# An antibody Fv against a bacterial glyoxalase-family protein

The starting design is an antibody Fv set against a bacterial glyoxalase/bleomycin resistance protein/dioxygenase. Its heavy chain rests mainly on a target helix, while its light chain covers the end of that helix and the loop and strand beyond. All structures and binding effects here are predicted by computation, not observed in experiments.

Target sequence: MIDQCSLHVTDLERSRSFYDAALGRLGIPTGRPERSGVHWAREGGEAFSINAVRPGHNGRQVREAHLAFVARSRPAVDAFHAAALRAGGRNDREPGLRPEYHPNYYAALVLDPDGHRIEAVCHVPD

Starting design: VH: EVQLVQSGAEVKKPGSSVKVSCKASGGSFTKSGYSWVRQAPGQGLEWMGGILPIFDDANYAQKFQGRVTITADESTSTAYMELSSLRSEDTAVYYCARLLGYEVLGIASWGQGTLVTVSS VL: NFMLTQPHSVSESPGKTVTISCTRSSGSIERDFVYWYQQRPGSAPTTVIYRYDKRASGVPDRFSGSIDSSSNSASLTISGLKTEDEADYYCQSRDDYSIHAVFGGGTKLTVL

This is the structural model for those sequences.
């Protein structure tokens, strides 16, 4: 459904380090530099990028994005959360079940360096 | 609730090393981080470093880099802190602390403390 | 690195309200969470406030945490002071570049 998504960040290298650490635990390869940003992709299609905030546009930045990445296992959700927090993220929600969505919804949430909510979710039984 | 039990008080000579243990019980050892904080007599709290057992990966305060080693043993649910080249100013109570999940700071539980006295 | 500055001591009478400040020397107080710890004499510290303003389990409602971006500070407020609140109080935050924890210098609260 979504082909690609991108976020604006205030410090490209800080956010690159954060996303490399966090998304790496989900099996996503190290980000590839672009002209003004960095690009992550899984084999087979879906893409995520970050771009530097343009001069003079700080007040028009999306302030509360919420993105969720699929994790292949519950240990990968745990590792994502730990790696993200060690790489400059802040805790939003500890790894755990969210049965209000469905019985096997296992997820963790962090805030990236700019306050964007980044989630890893596993849908399979442990 | 997680309980942290530290090894007993030690008296050490200058130049030697000390290794303090911290056994965790009542929770999943690898679903949390662990930090070491010391307090010299009459002084405040000082962060020394911490470890995430899930990665077996430690991070140290600059002041202690090169003298401190923090490790974890999942099989015994025990964290360790070893401080080498001891000096009289290393006389302190050493606390282990269990973090709120994988947060780098934010302490959920404190150990009882271990007094290390460095005297000639 | 940055520092967290606390008053060395504060005092107030039972039943009154006290506020202990924690001022961040560089970088925004909004960048990284602030935590508060209570340490009674001869005891290990205990956690009273996590993530700016959330009380730890078992902490009375009269303890509250807040931040003020204009002064770049966090505050611990204790209302309805009791003699049992007499302790040292420490704030803590993180350097988001080095991922190192930093404690404030501590504040001795005396309840007179």
């Amino acid at each position: 459904m979504i082909d690609q998504c991108s976020l604006h960040v205030t410090d490209l290298e800080r956010s690159r380090s954060f996303y490399d650490a966090a998304l790496g635990r989900l099996g996503i390869p190290t980000g590839r530099p672009e002209r003004s940003g960095v690009h992550w992709a899984r084999e087979g299609g879906e893409a995520f990028s970050i771009n530097a905030v343009r001069p003079g546009h700080n007040g028009r930045q999306v302030r509360e994005a919420h993105l969720a990445f699929v994790a292949r296992s519950r240990p990968a959700v745990d590792a994502f959360h730990a790696a993200a927090l060690r790489a400059g993220g802040r805790n939003d929600r500890e790894p755990g079940l969210r049965p209000e969505y469905h019985p096997n919804y296992y997820a963790a949430l962090v805030l990236d360096p700019d306050g964007h909510r980044i989630e890893a979710v596993c849908h399979v039984p442990d | 609730e997680v309980q942290l039990v530290q090894s007993g008080a030690e008296v050490k000579k200058p130049g030697s090393s000390v290794k303090v243990s911290c056994k965790a019980s009542g929770g999943s050892f690898t679903k949390s981080g662990y930090s070491w904080v010391r307090q010299a007599p009459g002084q405040g709290l000082e962060w020394m470093g911490g470890i995430l057992p899930i990665f077996d990966d430690a991070n140290y305060a600059q002041k202690f880099q090169g003298r401190v080693t923090i490790t974890a043993d999942e099989s015994t649910s025990t964290a360790y802190m070893e401080l080498s080249s001891l000096r009289s100013e290393d006389t302190a109570v050493y606390y282990c602390a269990r973090l709120l999940g994988y947060e780098v700071l934010g302490i959920a539980s404190w150990g009882q403390g271990t007094l290390v006295t460095v005297s000639s | 690195n940055f520092m967290l500055t606390q008053p060395h001591s504060v005092s107030e009478s039972p039943g009154k309200t006290v506020t202990i400040s924690c001022t961040r020397s560089s970088g925004s107080i909004e960048r990284d969470f602030v935590y508060w710890y209570q340490q009674r004499p001869g005891s290990a510290p205990t956690t009273v406030i996590y993530r700016y303003d959330k009380r730890a389990s078992g902490v009375p409602d009269r303890f509250s945490g807040s931040i003020d971006s204009s002064s770049n500070s966090a505050s611990l407020t204790i209302s309805g002071l009791k003699t049992e609140d007499e302790a040292d109080y420490y704030c803590q935050s993180r350097d988001d570049y080095s991922i190192h924890a930093v404690f404030g210098g501590g504040t001795k609260l005396t309840v007179l």

Binder residues carry H: or L: for the heavy or light chain, and target residues have no prefix. Numbering is sequential along each chain.

At the outset, CDR-H2 lies along the helix from Asp78 to Arg86, and CDR-H3 reaches Asn91. On the light chain, CDR-L1 meets Arg90, CDR-L2 pairs with Glu94, and CDR-L3 spans the helix end and Arg14. Each round makes one substitution in the baseline, the best design so far.

## The helix end and adjoining strand

Would L:I99N be a step backward for this binder? No, it is a predicted step forward and becomes the baseline. In CDR-L3, isoleucine simply leans against Arg86, whereas asparagine keeps that contact and hydrogen-bonds to the Arg86 backbone. A polar side chain probably suits the exposed helix end better. Elsewhere, H:Asp57 loses its packing against Arg86, and L:Arg31 its hydrogen bond to the Pro113 backbone.

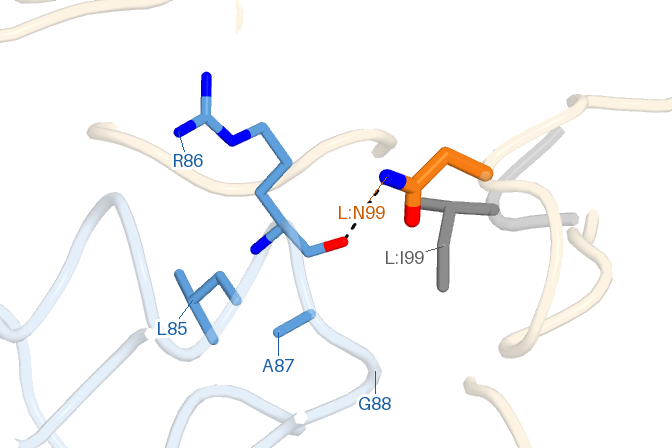
L:I99N is shown beside Leu85, Arg86, Ala87 and Gly88, with the old side chain gray, the new one orange and target residues blue. Each close-up shows one of several predicted models, with close polar atoms joined by dashes; only those that persist from model to model count as bonds in the text.

How does L:F33Y fare against the target compared with the baseline? It fares better in the model and is kept. Phenylalanine in CDR-L1 rests against Arg90. Tyrosine does too, but also touches Asn91 and hydrogen-bonds to its backbone, so the added hydroxyl plausibly suits the polar groups of this strand. The starting design's salt bridge between L:Asp96 and Arg14 also reappears.

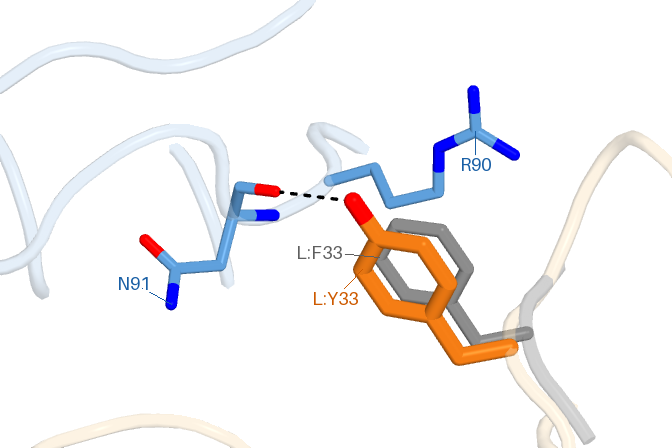
L:F33Y is shown with Arg90 and Asn91.

## The helix face and Arg14

Should H:F55I be considered a gain-of-binding variant? Yes, it is predicted to gain binding, and it carries forward. Phenylalanine in CDR-H2 covers Arg25, Ala79, Ala82, Ala83 and Arg86, and isoleucine retains all but Arg86. The smaller side chain may let the loop settle onto this alanine-rich face, since H:Leu52 now meets Ala82 and H:Asn59 meets Arg86. The hydrogen bonds from L:Glu30 to Arg90 and from L:Tyr33 to Asn91 drop out.

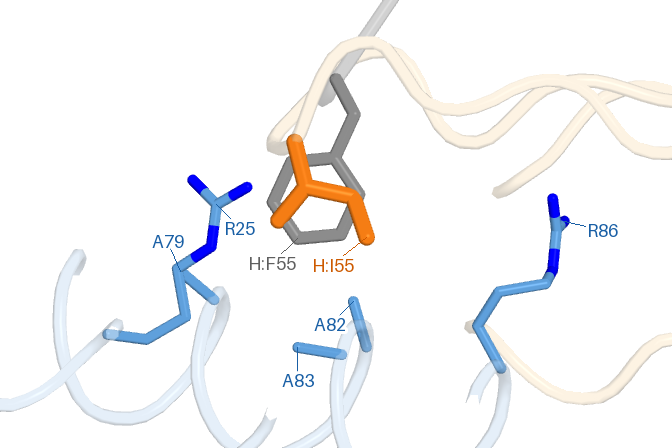
H:F55I is shown with Arg25, Ala79, Ala82, Ala83 and Arg86.

Does L:D96S improve binding to the target? Yes, according to the prediction, and it joins the baseline. This CDR-L3 position trades a salt bridge with Arg14 for a hydrogen bond. L:Glu30 and L:Tyr33 regain their bonds to the strand and L:Arg94 adds one to the Gly88 backbone, although H:Leu52 leaves Ala82 and H:Asp57 loses a backbone hydrogen bond with Arg86. Removing aspartate may help mainly by letting neighbouring residues sit better.

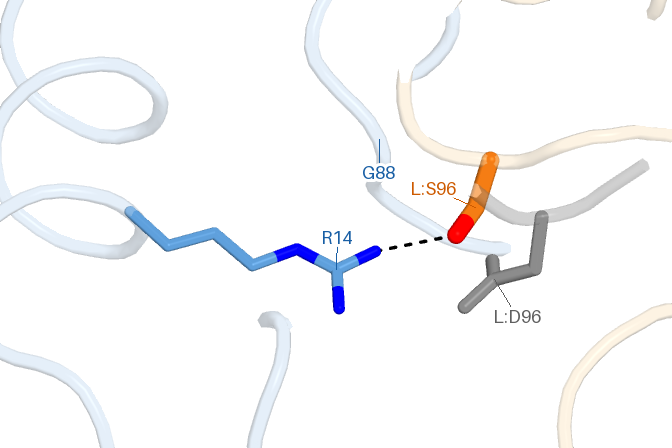
L:D96S is shown with Arg14 and Gly88.

Would the reversal L:N99I be a step backward? Yes, predicted binding worsens greatly, so asparagine stays. The binder shifts, position 99 moves from Arg86 to Ala82 and Leu85, and L:Ser96 loses its hydrogen bond to Arg14. Isoleucine may favor a more hydrophobic spot at the expense of the surrounding fit, which agrees with the first round.

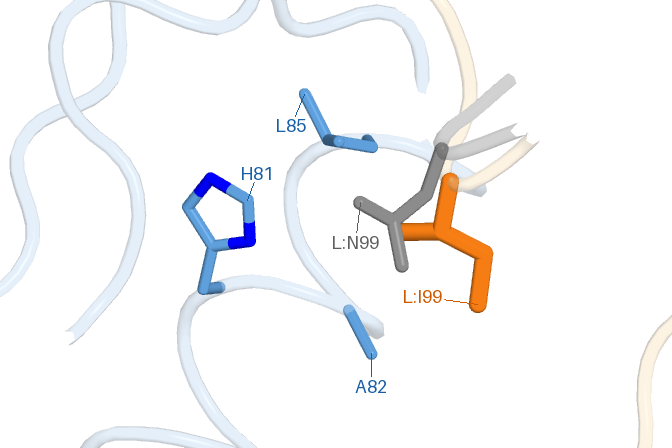
L:N99I is shown near His81, Ala82 and Leu85, with the old binder laid onto the new pose.

## Around Asn91 and Glu94

How does H:E103D compare with the baseline? It is predicted to fare far worse and is set aside. Glutamate in CDR-H3 lies against Asn91 and hydrogen-bonds to it, despite the like charge of nearby Glu94. Aspartate, one methylene shorter, only grazes Leu85 and Asn91. Hydrogen bonds from L:Arg94 to Gly88 and from L:Ser98 to Arg86 also disappear. With the charge unchanged, lost reach is the likely cause.

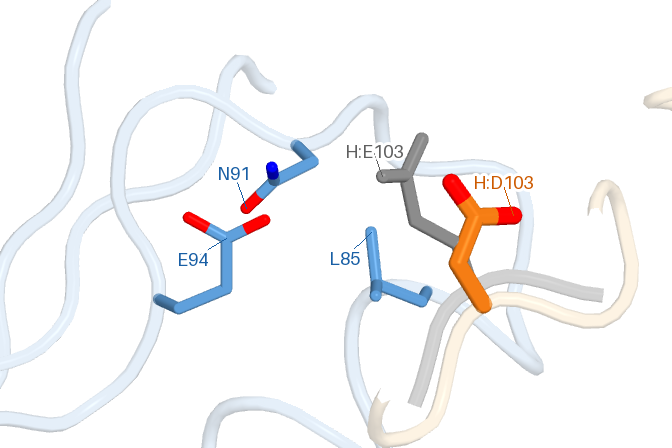
H:E103D is shown with Leu85, Asn91 and Glu94.

Does H:E103S count as a gain-of-binding variant? No, it loses a great deal of predicted binding, and glutamate remains. The Fv adopts a different pose, in which serine hydrogen-bonds to His81 and sits against His81, Ala82 and Pro95. Any relief from repulsion by Glu94 apparently cannot make up for losing Asn91. Both shorter replacements suggest that this position needs length.

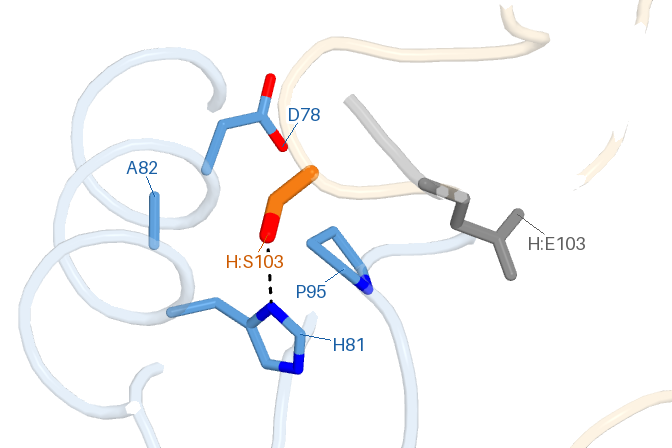
H:E103S is shown near Asp78, His81, Ala82 and Pro95, with the old binder laid onto the new pose.

Does L:R51V improve binding? No, it makes modelled binding far worse and is not kept. Arginine in CDR-L2 forms a salt bridge with Glu94, which the short, uncharged valine cannot supply. The variant cannot be placed reliably on the target, so its contacts are uncertain, but the lost charge pair is a plausible explanation.

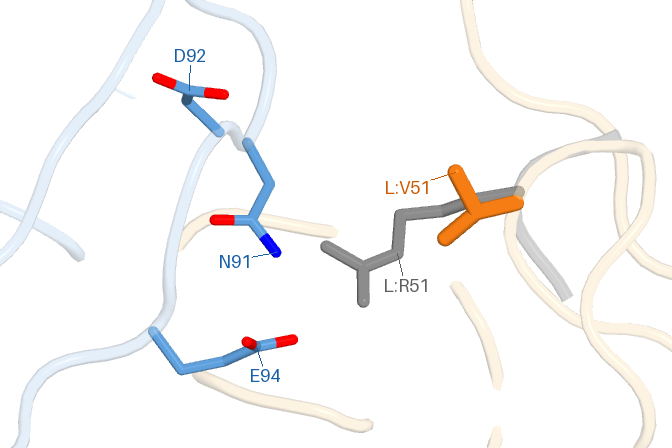
L:R51V is shown near Asn91, Asp92 and Glu94, with the variant laid onto the earlier design's pose.

## Arg86 and the glycine loop

Would L:R94Q set the binder back? Yes, computed binding falls sharply, and the baseline stands. Arginine in CDR-L3 hydrogen-bonds to the backbone of Leu85, Gly88 and Gly89, while glutamine finds no lasting contact. Carbonyls exposed where a helix ends are natural partners for a long, positive side chain. H:Asn59 also loses Arg86, and L:Glu30 and L:Tyr33 lose contacts with Arg90, suggesting that L:Arg94 steadies the wider interface.

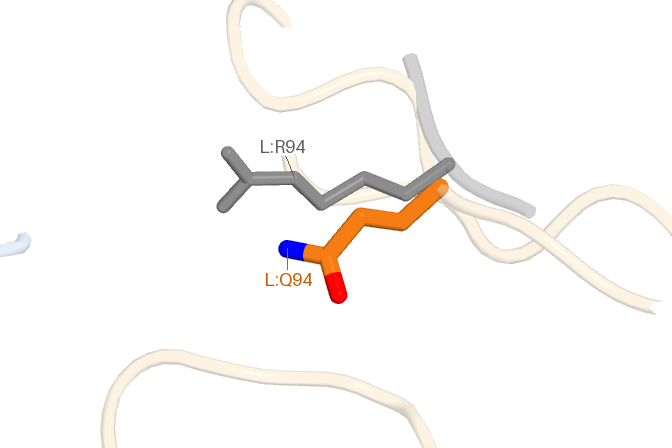
L:R94Q is shown with the old binder laid onto the new pose and no target residue near enough to draw.

How does H:N59D fare relative to the baseline? It fares worse in the prediction and is dropped. Asparagine in CDR-H2 touches Arg86, and aspartate adds a salt bridge to that contact. H:Leu52 gains packing with Ala82 and L:Arg94 with Gly88. However, L:Ser96 and L:Tyr97 lose contacts with Arg14, and L:Ser98 loses its backbone hydrogen bond with Arg86. These light-chain losses may outweigh the new charge pair.

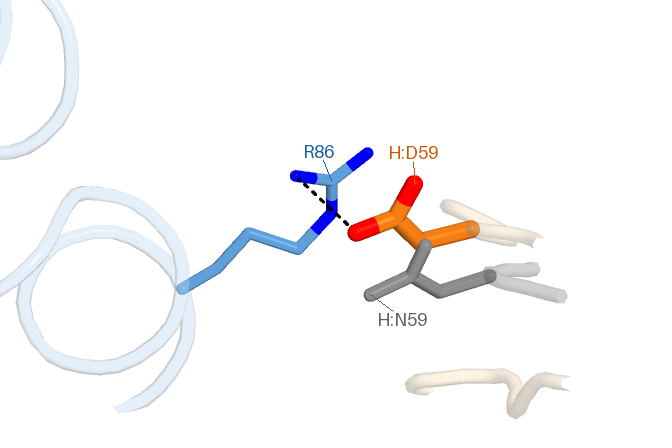
H:N59D is shown with Arg86.

Should L:N99D be considered a gain of binding? No, predicted binding is about neutral, so asparagine is retained. Aspartate stays against Arg86 and forms a salt bridge with it. H:Leu52 reaches Ala82, and H:Asp57 gains a backbone hydrogen bond with Arg86 as L:Ser98 loses one. Being small and polar seems to matter more here than carrying a charge.

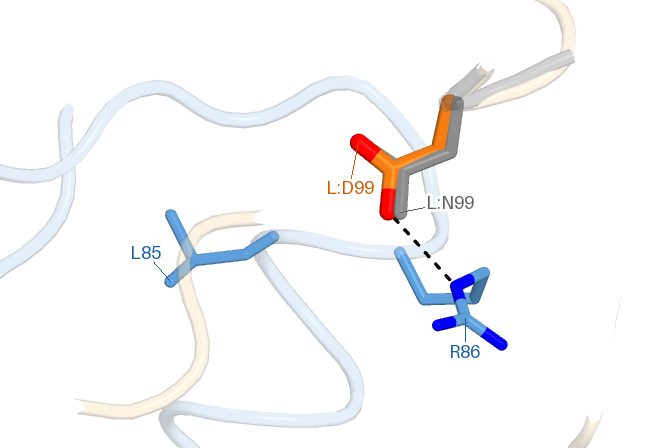
L:N99D is shown with Leu85 and Arg86.

Does H:D57Y strengthen binding? No, it is expected to weaken it greatly, and aspartate stays. Both side chains lie against Arg86 from CDR-H2, but only aspartate makes a salt bridge. H:Asn59 and L:Ser98 also lose their contacts with Arg86. H:Val104 gains contact with Leu85 and Arg86, and L:Asn99 bonds to the Arg86 backbone, but these apparently do not offset the missing charge or added bulk.

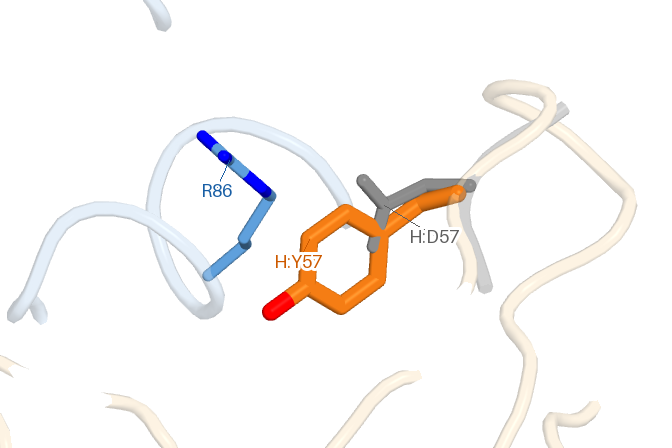
H:D57Y is shown with Arg86.

## Beside Arg14 and Arg25

Would L:S96P be a step backward? No, in the model it is more like standing still, and serine remains. Proline gives up the hydrogen bond to Arg14 and merely brushes Gly88, while L:Arg31 gains a backbone hydrogen bond with Arg90. Serine's earlier advantage may therefore owe more to removing aspartate than to its own hydroxyl.

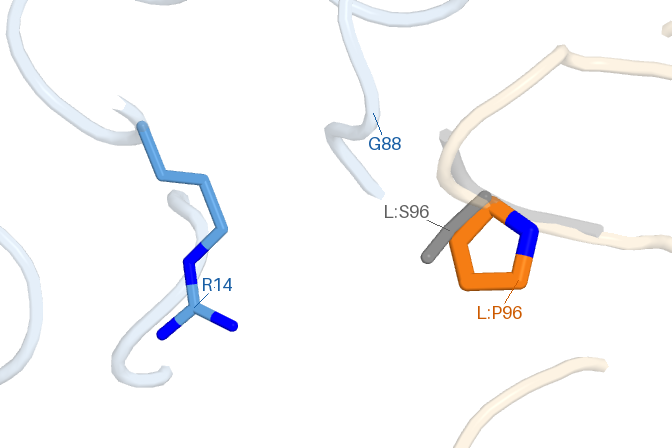
L:S96P is shown with Arg14 and Gly88.

Briefly, how does H:I55L fare against the baseline? It is predicted to fare about equally, so isoleucine is kept. Leucine covers the same patch of Arg25, Ala79, Ala82 and Ala83, although Arg86 loses its packing with H:Asp57 and its backbone hydrogen bond with L:Ser98. The patch seems to accept a medium aliphatic side chain with either branching pattern.

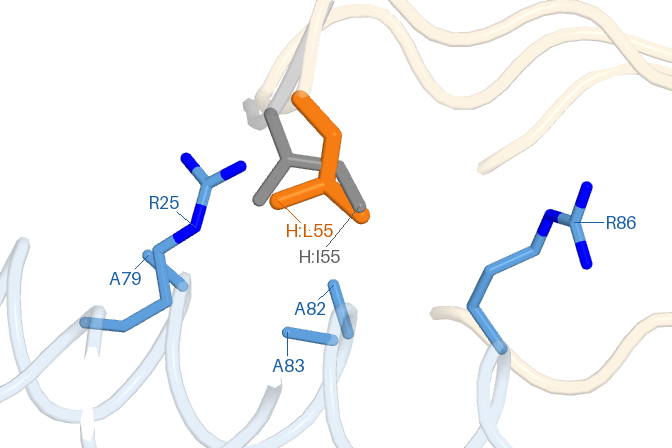
H:I55L is shown with Arg25, Ala79, Ala82, Ala83 and Arg86.

## The whole interface

The best design carries H:F55I, L:F33Y, L:D96S and L:I99N. It is predicted to bind far better than the start, and its interface is modelled with confidence.

Final design: VH: EVQLVQSGAEVKKPGSSVKVSCKASGGSFTKSGYSWVRQAPGQGLEWMGGILPIIDDANYAQKFQGRVTITADESTSTAYMELSSLRSEDTAVYYCARLLGYEVLGIASWGQGTLVTVSS VL: NFMLTQPHSVSESPGKTVTISCTRSSGSIERDYVYWYQQRPGSAPTTVIYRYDKRASGVPDRFSGSIDSSSNSASLTISGLKTEDEADYYCQSRDSYSNHAVFGGGTKLTVL

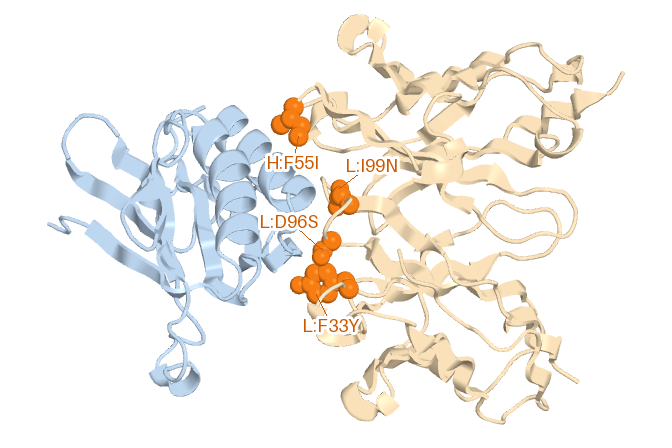
The final complex is shown with the target pale blue, the binder pale orange and side chains that differ from the start as orange spheres.

What does this target want from a binder? The predictions favor charged anchors with the right reach: L:Arg94 at the backbone of Leu85, Gly88 and Gly89, H:Glu103 at Asn91, L:Arg51 at Glu94, and H:Asp57 at Arg86. Around them, they favor isoleucine or leucine at H:55 on the alanine-rich face, tyrosine at L:33 along the strand, asparagine or aspartate at L:99, and serine or proline over aspartate at L:96.

They weigh against shortening or neutralizing the anchors, placing isoleucine at L:99, or adding an acid at H:59. An extra salt bridge is not enough by itself to improve predicted binding, and it is best judged together with what happens to the surrounding contacts.